Target, Rab-GAP TBC domain-containing protein from Ancylostoma: MCRFTEIFPDCRKLAKLLDNKKSVPELESFMTLYCKKRNVDYKKDSGWIVVLEKILKFDLPPEHLFNVFFAFTTKYIPKETKENAQIYDLFRLLLQYHDPQISSHLDSLKYSPYCYASLWFSTILAGSVDDAVCKALWELYIEKGDPFLIFYMALVLVINARDQLLQVGLEHRESLGPRN

Starting binder, a 74-residue minibinder: NDKKKKLKKKIKLFLKYLDKIDDNSEEVKKIKKDLKALLKEIKDDDDDDDDDVKEYPKKFFKLLKKFIMVVIFN

Modelled complex:
């Protein structure tokens, strides 16, 4: 059974971020209904509050808010994003396919995709980009209807950071010098 | 050629991963079967100089995406 006190701190934080335009009991009722309809317990590390914050900034008609939140999170957020989830093994395989050099480099540094991508997947970039970019990206997601797009976006983010990531590793390895 | 060798290695790694996770659903069984067929097709197509025409990398990616959609999303 999902208790109100288990979600209260997150709903209080969200109400403050919204300048109390939504009350804590209102947000708590919203998230309780969400968990009941999905038949899941509330998860503090799920990213759901971050997604809800962004959706509330889109100024949707109040009667559509719950259905949009429910449909978006159930279709586009991966089922599991905890540290040992399959998604990170599969993202690593995708990265190996598209950019073997950076994939090998990150493996040598022991940087799991969990460490850098977990919030990208659990919030569909909502915690990582500004509101205008997020809205445009999510409109594209809805237009295409393809949950896989988050994998493409995550790949682009890693590959675009490629030179910075390689430079860090090269600086670390230069201490071993020319002696092999 | 070197592209075919690298692709065969990636397919073998993915097949090894699929065996490790022990998922016996009909969808995963079909993906494993299609991956093995693709691997055989690439092996049987040695010394052709038209591997870009065969689109083997695209066929592999399509199967990988299909698996991700089956197991990661509802």
């Amino acid at each position: 059974m999902c208790r109100f006190t288990e979600i209260f701190p997150d709903c209080r934080k969200l109400a403050k971020l919204l300048d109390n335009k939504k009350s804590v009991p209102e947000l708590e009722s919203f998230m309780t209904l969400y968990c009941k309809k999905r038949n899941v317990d509330y998860k503090k590390d799920s990213g759901w509050i971050v997604v809800l914050e962004k959706i509330l900034k889109f100024d949707l008609p109040p009667e559509h808010l719950f259905n949009v939140f429910f449909a978006f999170t159930t279709k586009y957020i991966p089922k599991e994003t905890k540290e040992n989830a399959q998604i990170y093994d599969l993202f690593r395989l995708l990265l190996q396919y598209h950019d073997p050099q950076i994939s090998s480099h990150l493996d040598s540094l022991k940087y799991s995709p969990y460490c850098y991508a977990s919030l990208w997947f659990s919030t569909i970039l909502a915690g990582s980009v500004d509101d205008a970019v997020c809205k445009a990206l999510w409109e594209l997601y809805i237009e295409k209807g393809d949950p896989f797009l988050i994998f493409y976006m995550a790949l682009v983010l890693v590959i675009n950071a490629r030179d910075q990531l390689l430079q860090v590793g090269l600086e670390h390895r230069e201490s071993l010098g020319p002696r092999n | 050629n070197d592209k075919k060798k690298k692709l065969k290695k990636k397919i073998k790694l993915f097949l090894k991963y699929l065996d490790k996770i022990d998922d016996n659903s009909e969808e995963v069984k079909k993906i494993k079967k299609d991956l093995k067929a693709l691997l055989k097709e690439i092996k049987d197509d040695d010394d052709d100089d038209d591997d870009d025409v065969k689109e083997y990398p695209k066929k592999f990616f399509k199967l990988l995406k299909k698996f991700i959609m089956v197991v990661i999303f509802n």

Nobody has measured binding here: the structures and the effects of every change are computed by a structure prediction model.

## F14W with L64K

Problem: The starting design is the current lead. Phe14, on binder helix 1, only grazes target Leu90 and Leu93, while Leu64, on helix 3, packs against target Leu94. The mutant makes both changes, F14W and L64K. Do they make this binder stickier to the target?

Solution: No, it is predicted to be far less sticky. The model finds no reliable placement for the mutant, so there are no new contacts to read. A charged Lys facing leucines is a likely problem, but the larger Trp arrives with it and the two effects can't be separated. The lead stays as it is.

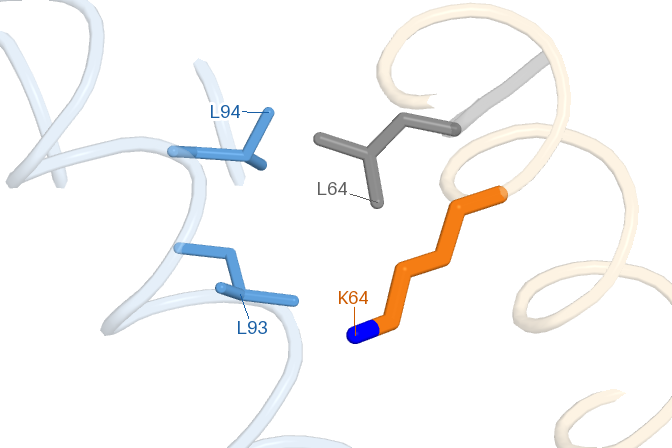
Close-up of L64K, with the old side chain in gray, the new one in orange and target residues Leu93 and Leu94 in blue. These views use one predicted model apiece and draw its polar contacts as dashes; the discussion ignores those that don't recur across predictions.

## K65R

Problem: Lys65, on binder helix 3, forms a salt bridge with target Asp146 and rests on target Phe148. Does K65R weaken the interaction between the binder and the target?

Solution: No, the predicted interaction is essentially unaffected. Arg65 keeps both the salt bridge and the Phe148 contact, although Ile72 elsewhere on helix 3 loses its touch on target Phe151. Arg carries the same positive charge as Lys, which probably explains the tie. The change is not carried forward.

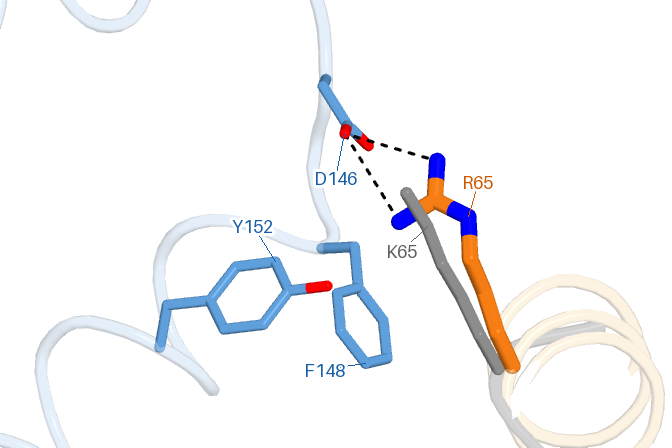
Close-up of K65R, with target residues Asp146, Phe148 and Tyr152.

## F60Y

Problem: Phe60, on binder helix 3, packs against target Tyr97. The change adds a hydroxyl group to the ring. Can F60Y be regarded as beneficial for engagement of the target?

Solution: Yes, it is predicted to be beneficial, by a plain margin. Tyr60 still packs on Tyr97, and nearby Leu64 now reaches target Leu93 as well. The ring is kept, which fits the kept contact, but the listed contacts don't show what the hydroxyl itself contributes. F60Y is carried forward, and the mutant becomes the current lead.

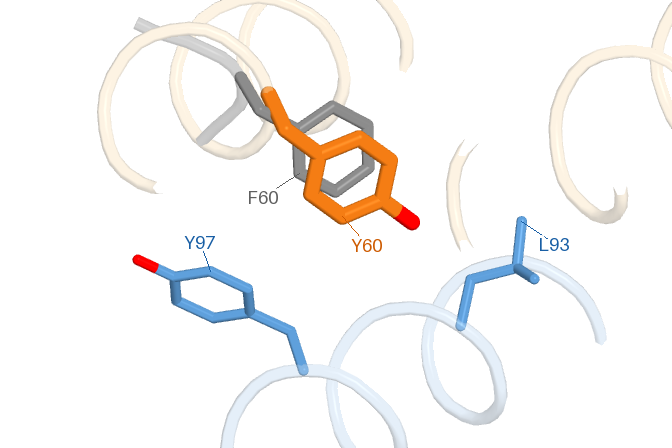
Close-up of F60Y, with target residues Leu93 and Tyr97.

## I68F with N74W

Problem: Ile68, on binder helix 3, sits among target Leu90, Phe148 and Phe151. Asn74, at the binder's very end, makes a backbone hydrogen bond to target Lys79. Compare the I68F, N74W variant with the current lead: which is predicted to bind the target more tightly?

Solution: The current lead, by a large margin. The mutant gets no trustworthy pose, so its contacts can't be compared. Both new side chains are bulkier than the old ones, and crowding is a reasonable suspicion, but neither change is tested alone. The lead keeps Ile68 and Asn74.

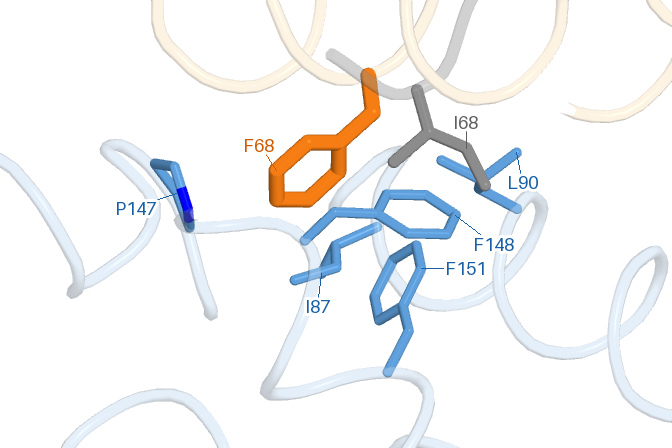
Close-up of I68F, with target residues Ile87, Leu90, Pro147, Phe148 and Phe151.

## L13G with L64T

Problem: Leu13, on binder helix 1, makes only slight contact with target Gln96. Leu64, on helix 3, packs on target Leu93 and Leu94. How is binding affected by L13G and L64T together?

Solution: Negatively, according to the prediction, and plainly so. Gly13 has no steady contact with the target, and Thr64 keeps only a faint touch on Leu94. Thr is smaller and more polar than Leu, so a weaker hold on the two leucines is a likely part of the loss. Gly can also loosen a helix, so the blame stays shared. Neither change is kept.

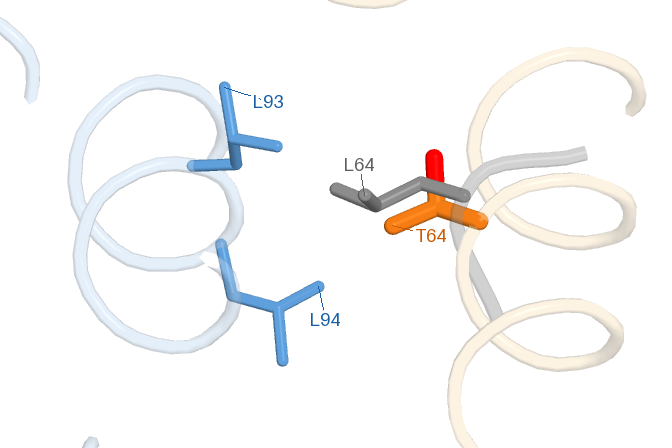
Close-up of L64T, with target residues Leu93 and Leu94.

## F67H

Problem: Phe67, on binder helix 3, lies against target Leu90. His is also a ring, but a smaller and more polar one. Does F67H make this binder stickier to the target?

Solution: No, it is predicted to be much less sticky. The model can't place this mutant with any confidence, and the contact with Leu90 can no longer be relied on. Since this is the only change, the loss belongs to it. His probably offers Leu90 too little greasy surface. Phe67 stays.

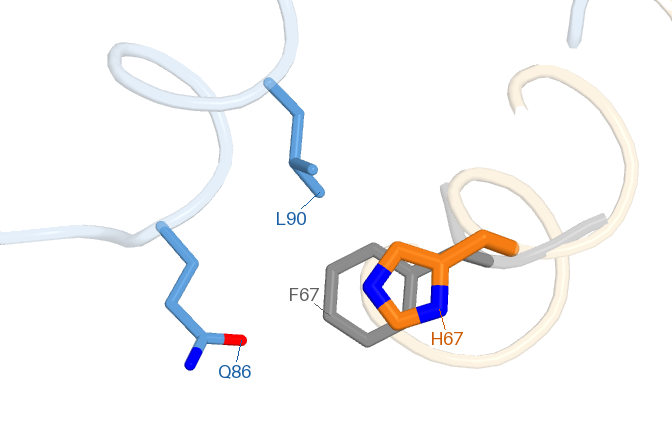
Close-up of F67H, with target residues Gln86 and Leu90.

## F14Y

Problem: In the current lead, Phe14 on binder helix 1 packs on target Leu93. Does F14Y weaken the interaction between the binder and the target?

Solution: Yes, it is predicted to weaken it, plainly though not drastically. Tyr14 now only brushes Leu93. A polar hydroxyl is probably unwelcome beside this greasy residue. The lead keeps Phe14.

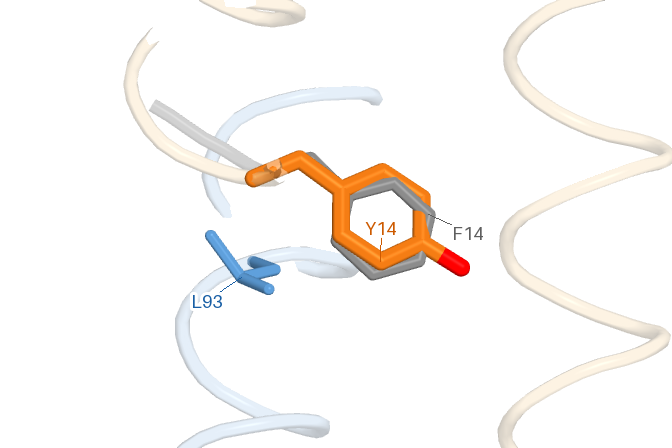
Close-up of F14Y, with target residue Leu93.

## K65E

Problem: Lys65, on binder helix 3, still pairs with target Asp146 and rests on target Phe148. The change replaces its positive charge with a negative one. Can K65E be regarded as beneficial for engagement of the target?

Solution: No, it is predicted to be severely detrimental. The mutant has no dependable pose. The likely reason is simple: Glu and Asp146 are both negative and should repel each other, where Lys and Asp attract. Lys65 stays in the lead.

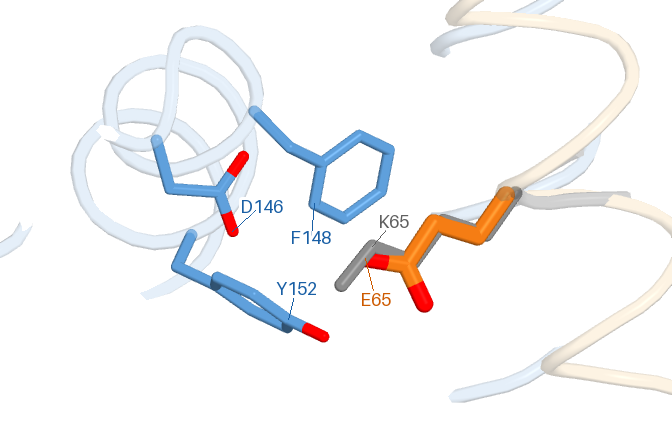
Close-up of K65E, with target residues Asp146, Phe148 and Tyr152.

## F14V with K65N

Problem: Phe14, on binder helix 1, packs on target Leu93, and Lys65, on helix 3, holds its salt bridge with target Asp146 while lying on Phe148. Compare the F14V, K65N variant with the current lead: which is predicted to bind the target more tightly?

Solution: The current lead does, and the gap is large. No confident arrangement emerges for the mutant. Val is much smaller than Phe, and Asn has no charge to pair with Asp146, so either change could plausibly hurt. The pair doesn't reveal which matters more, and neither goes forward.

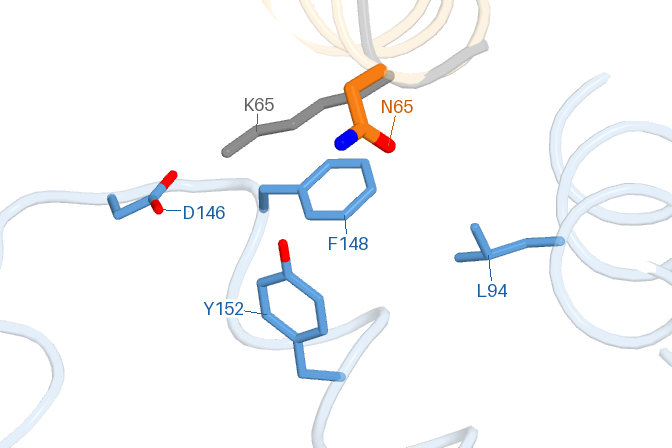
Close-up of K65N, with target residues Leu94, Asp146, Phe148 and Tyr152.

## I42V with F67Y

Problem: Ile42, on binder helix 2, has no steady contact with the target. Phe67, on helix 3, packs on target Leu90. How is binding affected by I42V and F67Y together?

Solution: Positively, and the predicted gain is large. Tyr67 stays packed on Leu90 and adds a hydrogen bond to target Gln86, while Tyr17 on helix 1 gains one to target Asp89. Val42 still touches nothing on the target. The new contact makes F67Y the likelier source, since Tyr keeps the full ring and adds a polar group, but the changes aren't tested separately. Both are carried forward in the new current lead.

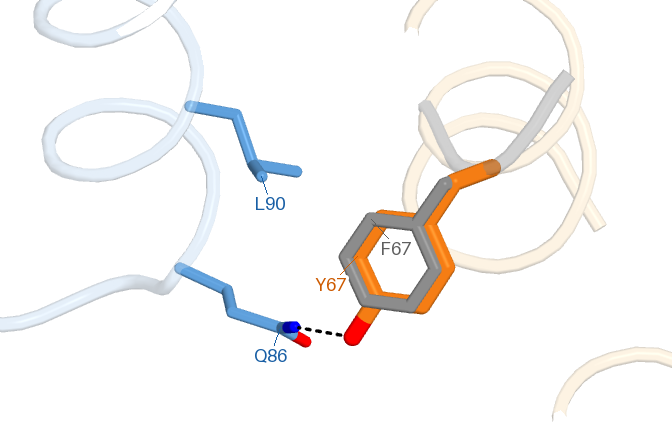
Close-up of F67Y, with target residues Gln86 and Leu90.

## I72D

Problem: Ile72, near the end of binder helix 3, packs among target Pro78, Gln86, Ile87, Leu90 and Phe151, and its backbone hydrogen-bonds with the backbone of target Lys79. Does I72D make this binder stickier to the target?

Solution: No, it is predicted to be far less sticky. The model loses any firm idea of how the mutant sits. A negative charge in this mostly greasy setting is the probable cause. The lead keeps Ile72.

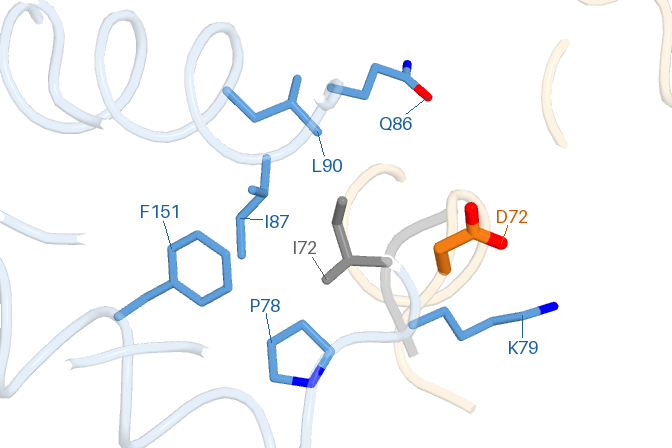
Close-up of I72D, with the variant laid onto the earlier design's pose and target residues Pro78, Lys79, Gln86, Ile87, Leu90 and Phe151.

## I21G with K65Y

Problem: Ile21, on binder helix 1, has a marginal contact with target Gln86. Lys65, on helix 3, bridges to target Asp146 and packs on Phe148. Do I21G and K65Y together weaken the interaction between the binder and the target?

Solution: Yes, they are predicted to weaken it, by a plain margin. Tyr65 hydrogen-bonds to Asp146 and still packs on Phe148, but it has no positive charge to offer, a likely part of the loss. Gly21 keeps its marginal contact, while Tyr17 loses its hydrogen bond to Asp89. The shares of the two changes remain unknown, and neither is kept.

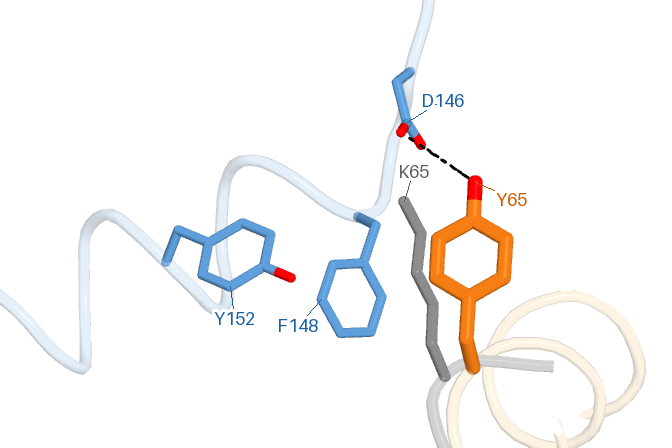
Close-up of K65Y, with target residues Asp146, Phe148 and Tyr152.

## I68K

Problem: Ile68, on binder helix 3, packs on target Leu90, Leu94, Phe148 and Phe151. Can I68K be regarded as beneficial for engagement of the target?

Solution: No, it is predicted to be strongly detrimental. The mutant yields no pose worth reading. A charged side chain among four greasy residues probably can't replace what Ile provides. Ile68 stays.

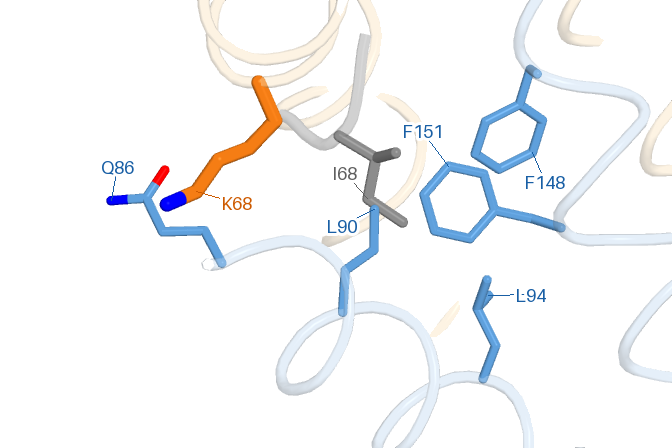
Close-up of I68K, with target residues Gln86, Leu90, Leu94, Phe148 and Phe151.

## I72V

Problem: Ile72 on binder helix 3 comes up again, with its contacts to target Pro78, Gln86, Ile87, Leu90 and Phe151 and its backbone bond to Lys79. Val is slightly smaller but just as greasy. Compare the I72V variant with the current lead: which is predicted to bind the target more tightly?

Solution: Neither; they look equivalent. Val72 keeps Pro78, Ile87, Phe151 and the backbone bond, but gives up Gln86 and Leu90. Asn74 gains a backbone hydrogen bond to Lys79. Retaining a greasy side chain probably matters more here than its exact size. The lead keeps Ile72.

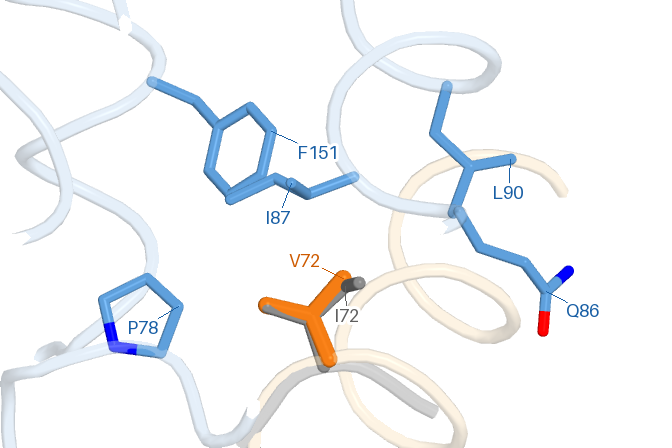
Close-up of I72V, with target residues Pro78, Gln86, Ile87, Leu90 and Phe151.

## N74E

Problem: Asn74, in the loose tail after binder helix 3, makes only passing contact with target Lys79. How is binding affected by N74E?

Solution: It isn't, really, as far as the prediction shows. Glu74 touches Lys79 just as lightly, so its negative charge gains no visible partner. The model also drops the Lys65 salt bridge with Asp146 and Ile68's contact with Leu94, and the contacts don't explain why the result holds steady despite that. The lead is unchanged.

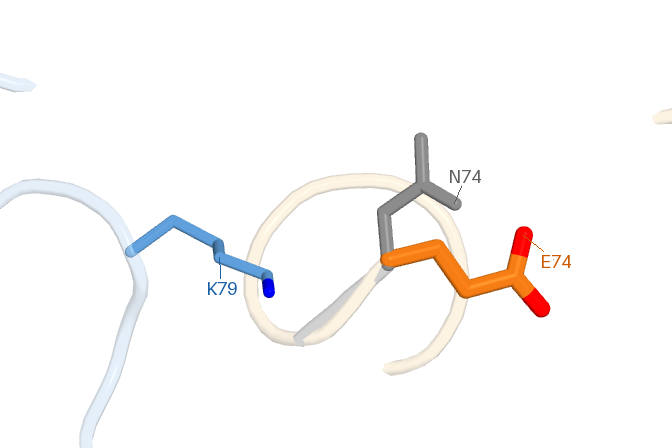
Close-up of N74E, with target residue Lys79.

## K10F

Problem: Lys10, on binder helix 1, packs on target Tyr97. The change swaps a charged chain for an aromatic ring. Does K10F make this binder stickier to the target?

Solution: Yes, it is predicted to be plainly stickier. Phe10 packs on Leu93, Gln96 and Tyr97. Nearby, the Lys6 side chain now hydrogen-bonds to the backbone of Tyr97 and packs on it, and Ile21 packs on Gln86. There are costs: Pro57 loses its backbone hydrogen bond to Tyr97, and Phe61 leaves Phe148 and Tyr152. The greasy ring probably suits Leu93 and Tyr97 better than a charge does. K10F is carried forward in the new current lead.

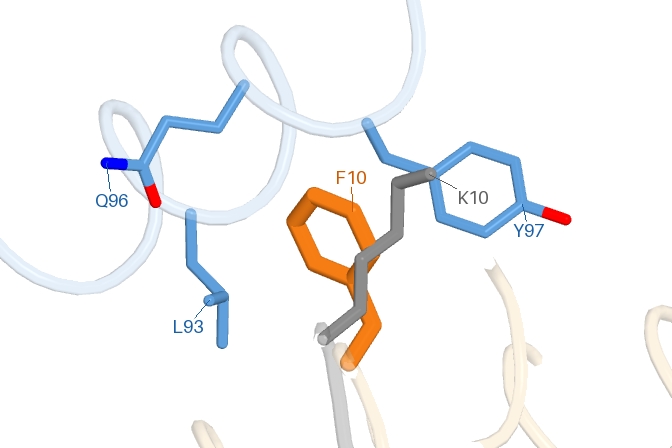
Close-up of K10F, with target residues Leu93, Gln96 and Tyr97.

## K65R in the newer lead

Problem: The lead now carries F60Y, I42V, F67Y and K10F. Its Lys65, on binder helix 3, still bridges to target Asp146 and packs on Phe148. Does K65R weaken the interaction between the binder and the target in this setting?

Solution: No, the interaction is again predicted to be essentially unaffected. Arg65 reproduces both contacts, as expected if positive charge is the main requirement. Lys65 remains.

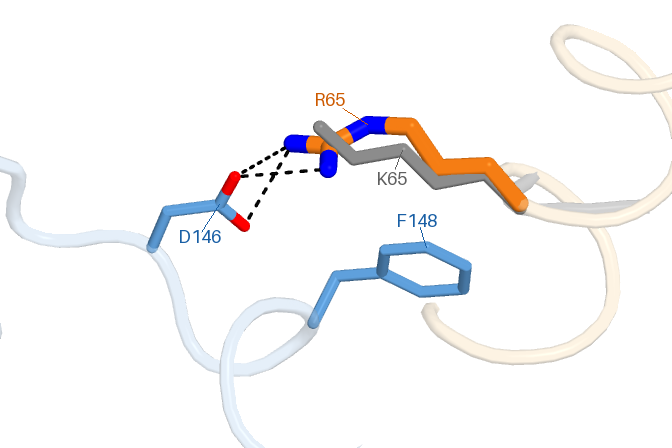
Close-up of K65R in the newer lead, with target residues Asp146 and Phe148.

## K6R

Problem: Lys6, near the start of binder helix 1, uses its side chain to hydrogen-bond to the backbone of target Tyr97, and it packs on that residue too. Can K6R be regarded as beneficial for engagement of the target?

Solution: No, it is predicted to be inconsequential. Arg6 makes the same two contacts, although Phe10 loses its touch on Leu93. The shared positive charge and similar length probably make the two interchangeable here. The lead stays as it is.

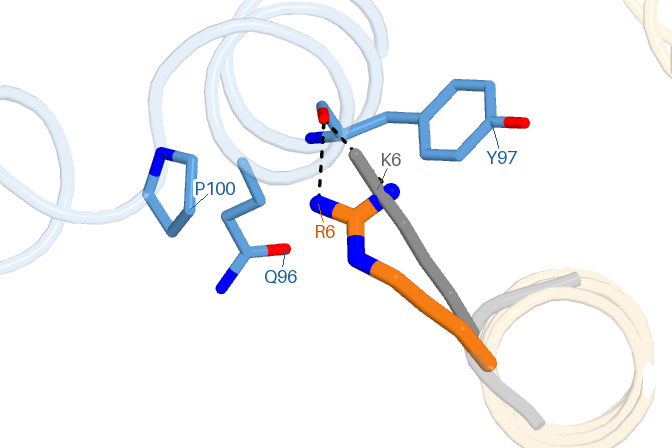
Close-up of K6R, with target residues Gln96, Tyr97 and Pro100.

## The final design

The overall best is the K10F mutant, which carries K10F, I42V, F60Y and F67Y. It is predicted to bind far better than the starting design.

Final binder: NDKKKKLKKFIKLFLKYLDKIDDNSEEVKKIKKDLKALLKEVKDDDDDDDDDVKEYPKKYFKLLKKYIMVVIFN

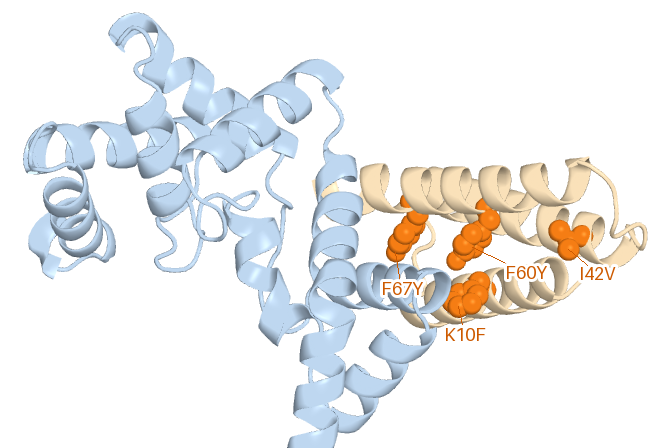
The whole final complex, with the target in pale blue, the binder in pale orange and the side chains that differ from the start as orange spheres.

## What this target wants from a binder

Problem: Which positions carry the interface, and what does each need?

Solution: The predictions favor a greasy face on binder helix 3, set against target Leu90, Leu94, Phe148 and Phe151. Position 68 wants Ile: Lys fails there alone, and Phe fails in company with N74W. Position 72 accepts Ile or Val but not Asp. Position 64 seems to prefer Leu, though both of its replacements are tested alongside other changes. Phe61, Met69 and Phe73 also pack on the target, but they are never varied.

Position 65 needs a positive charge facing Asp146. Lys and Arg tie, Glu fails badly, and Tyr and Asn do poorly in paired mutants. Position 67 favors a full aromatic ring against Leu90; Tyr, able to reach Gln86 as well, looks best, though it arrives with I42V, while His fails.

On helix 1, position 14 favors Phe: Tyr is worse alone, and Trp and Val fail in pairs. Position 10 prefers Phe to Lys beside Leu93 and Tyr97, position 6 takes Lys or Arg, and Tyr at position 60 improves on Phe near Tyr97. The tail at position 74 tolerates Glu.

Above all, the predictions advise against placing charge among the greasy residues, or a negative charge opposite Asp146.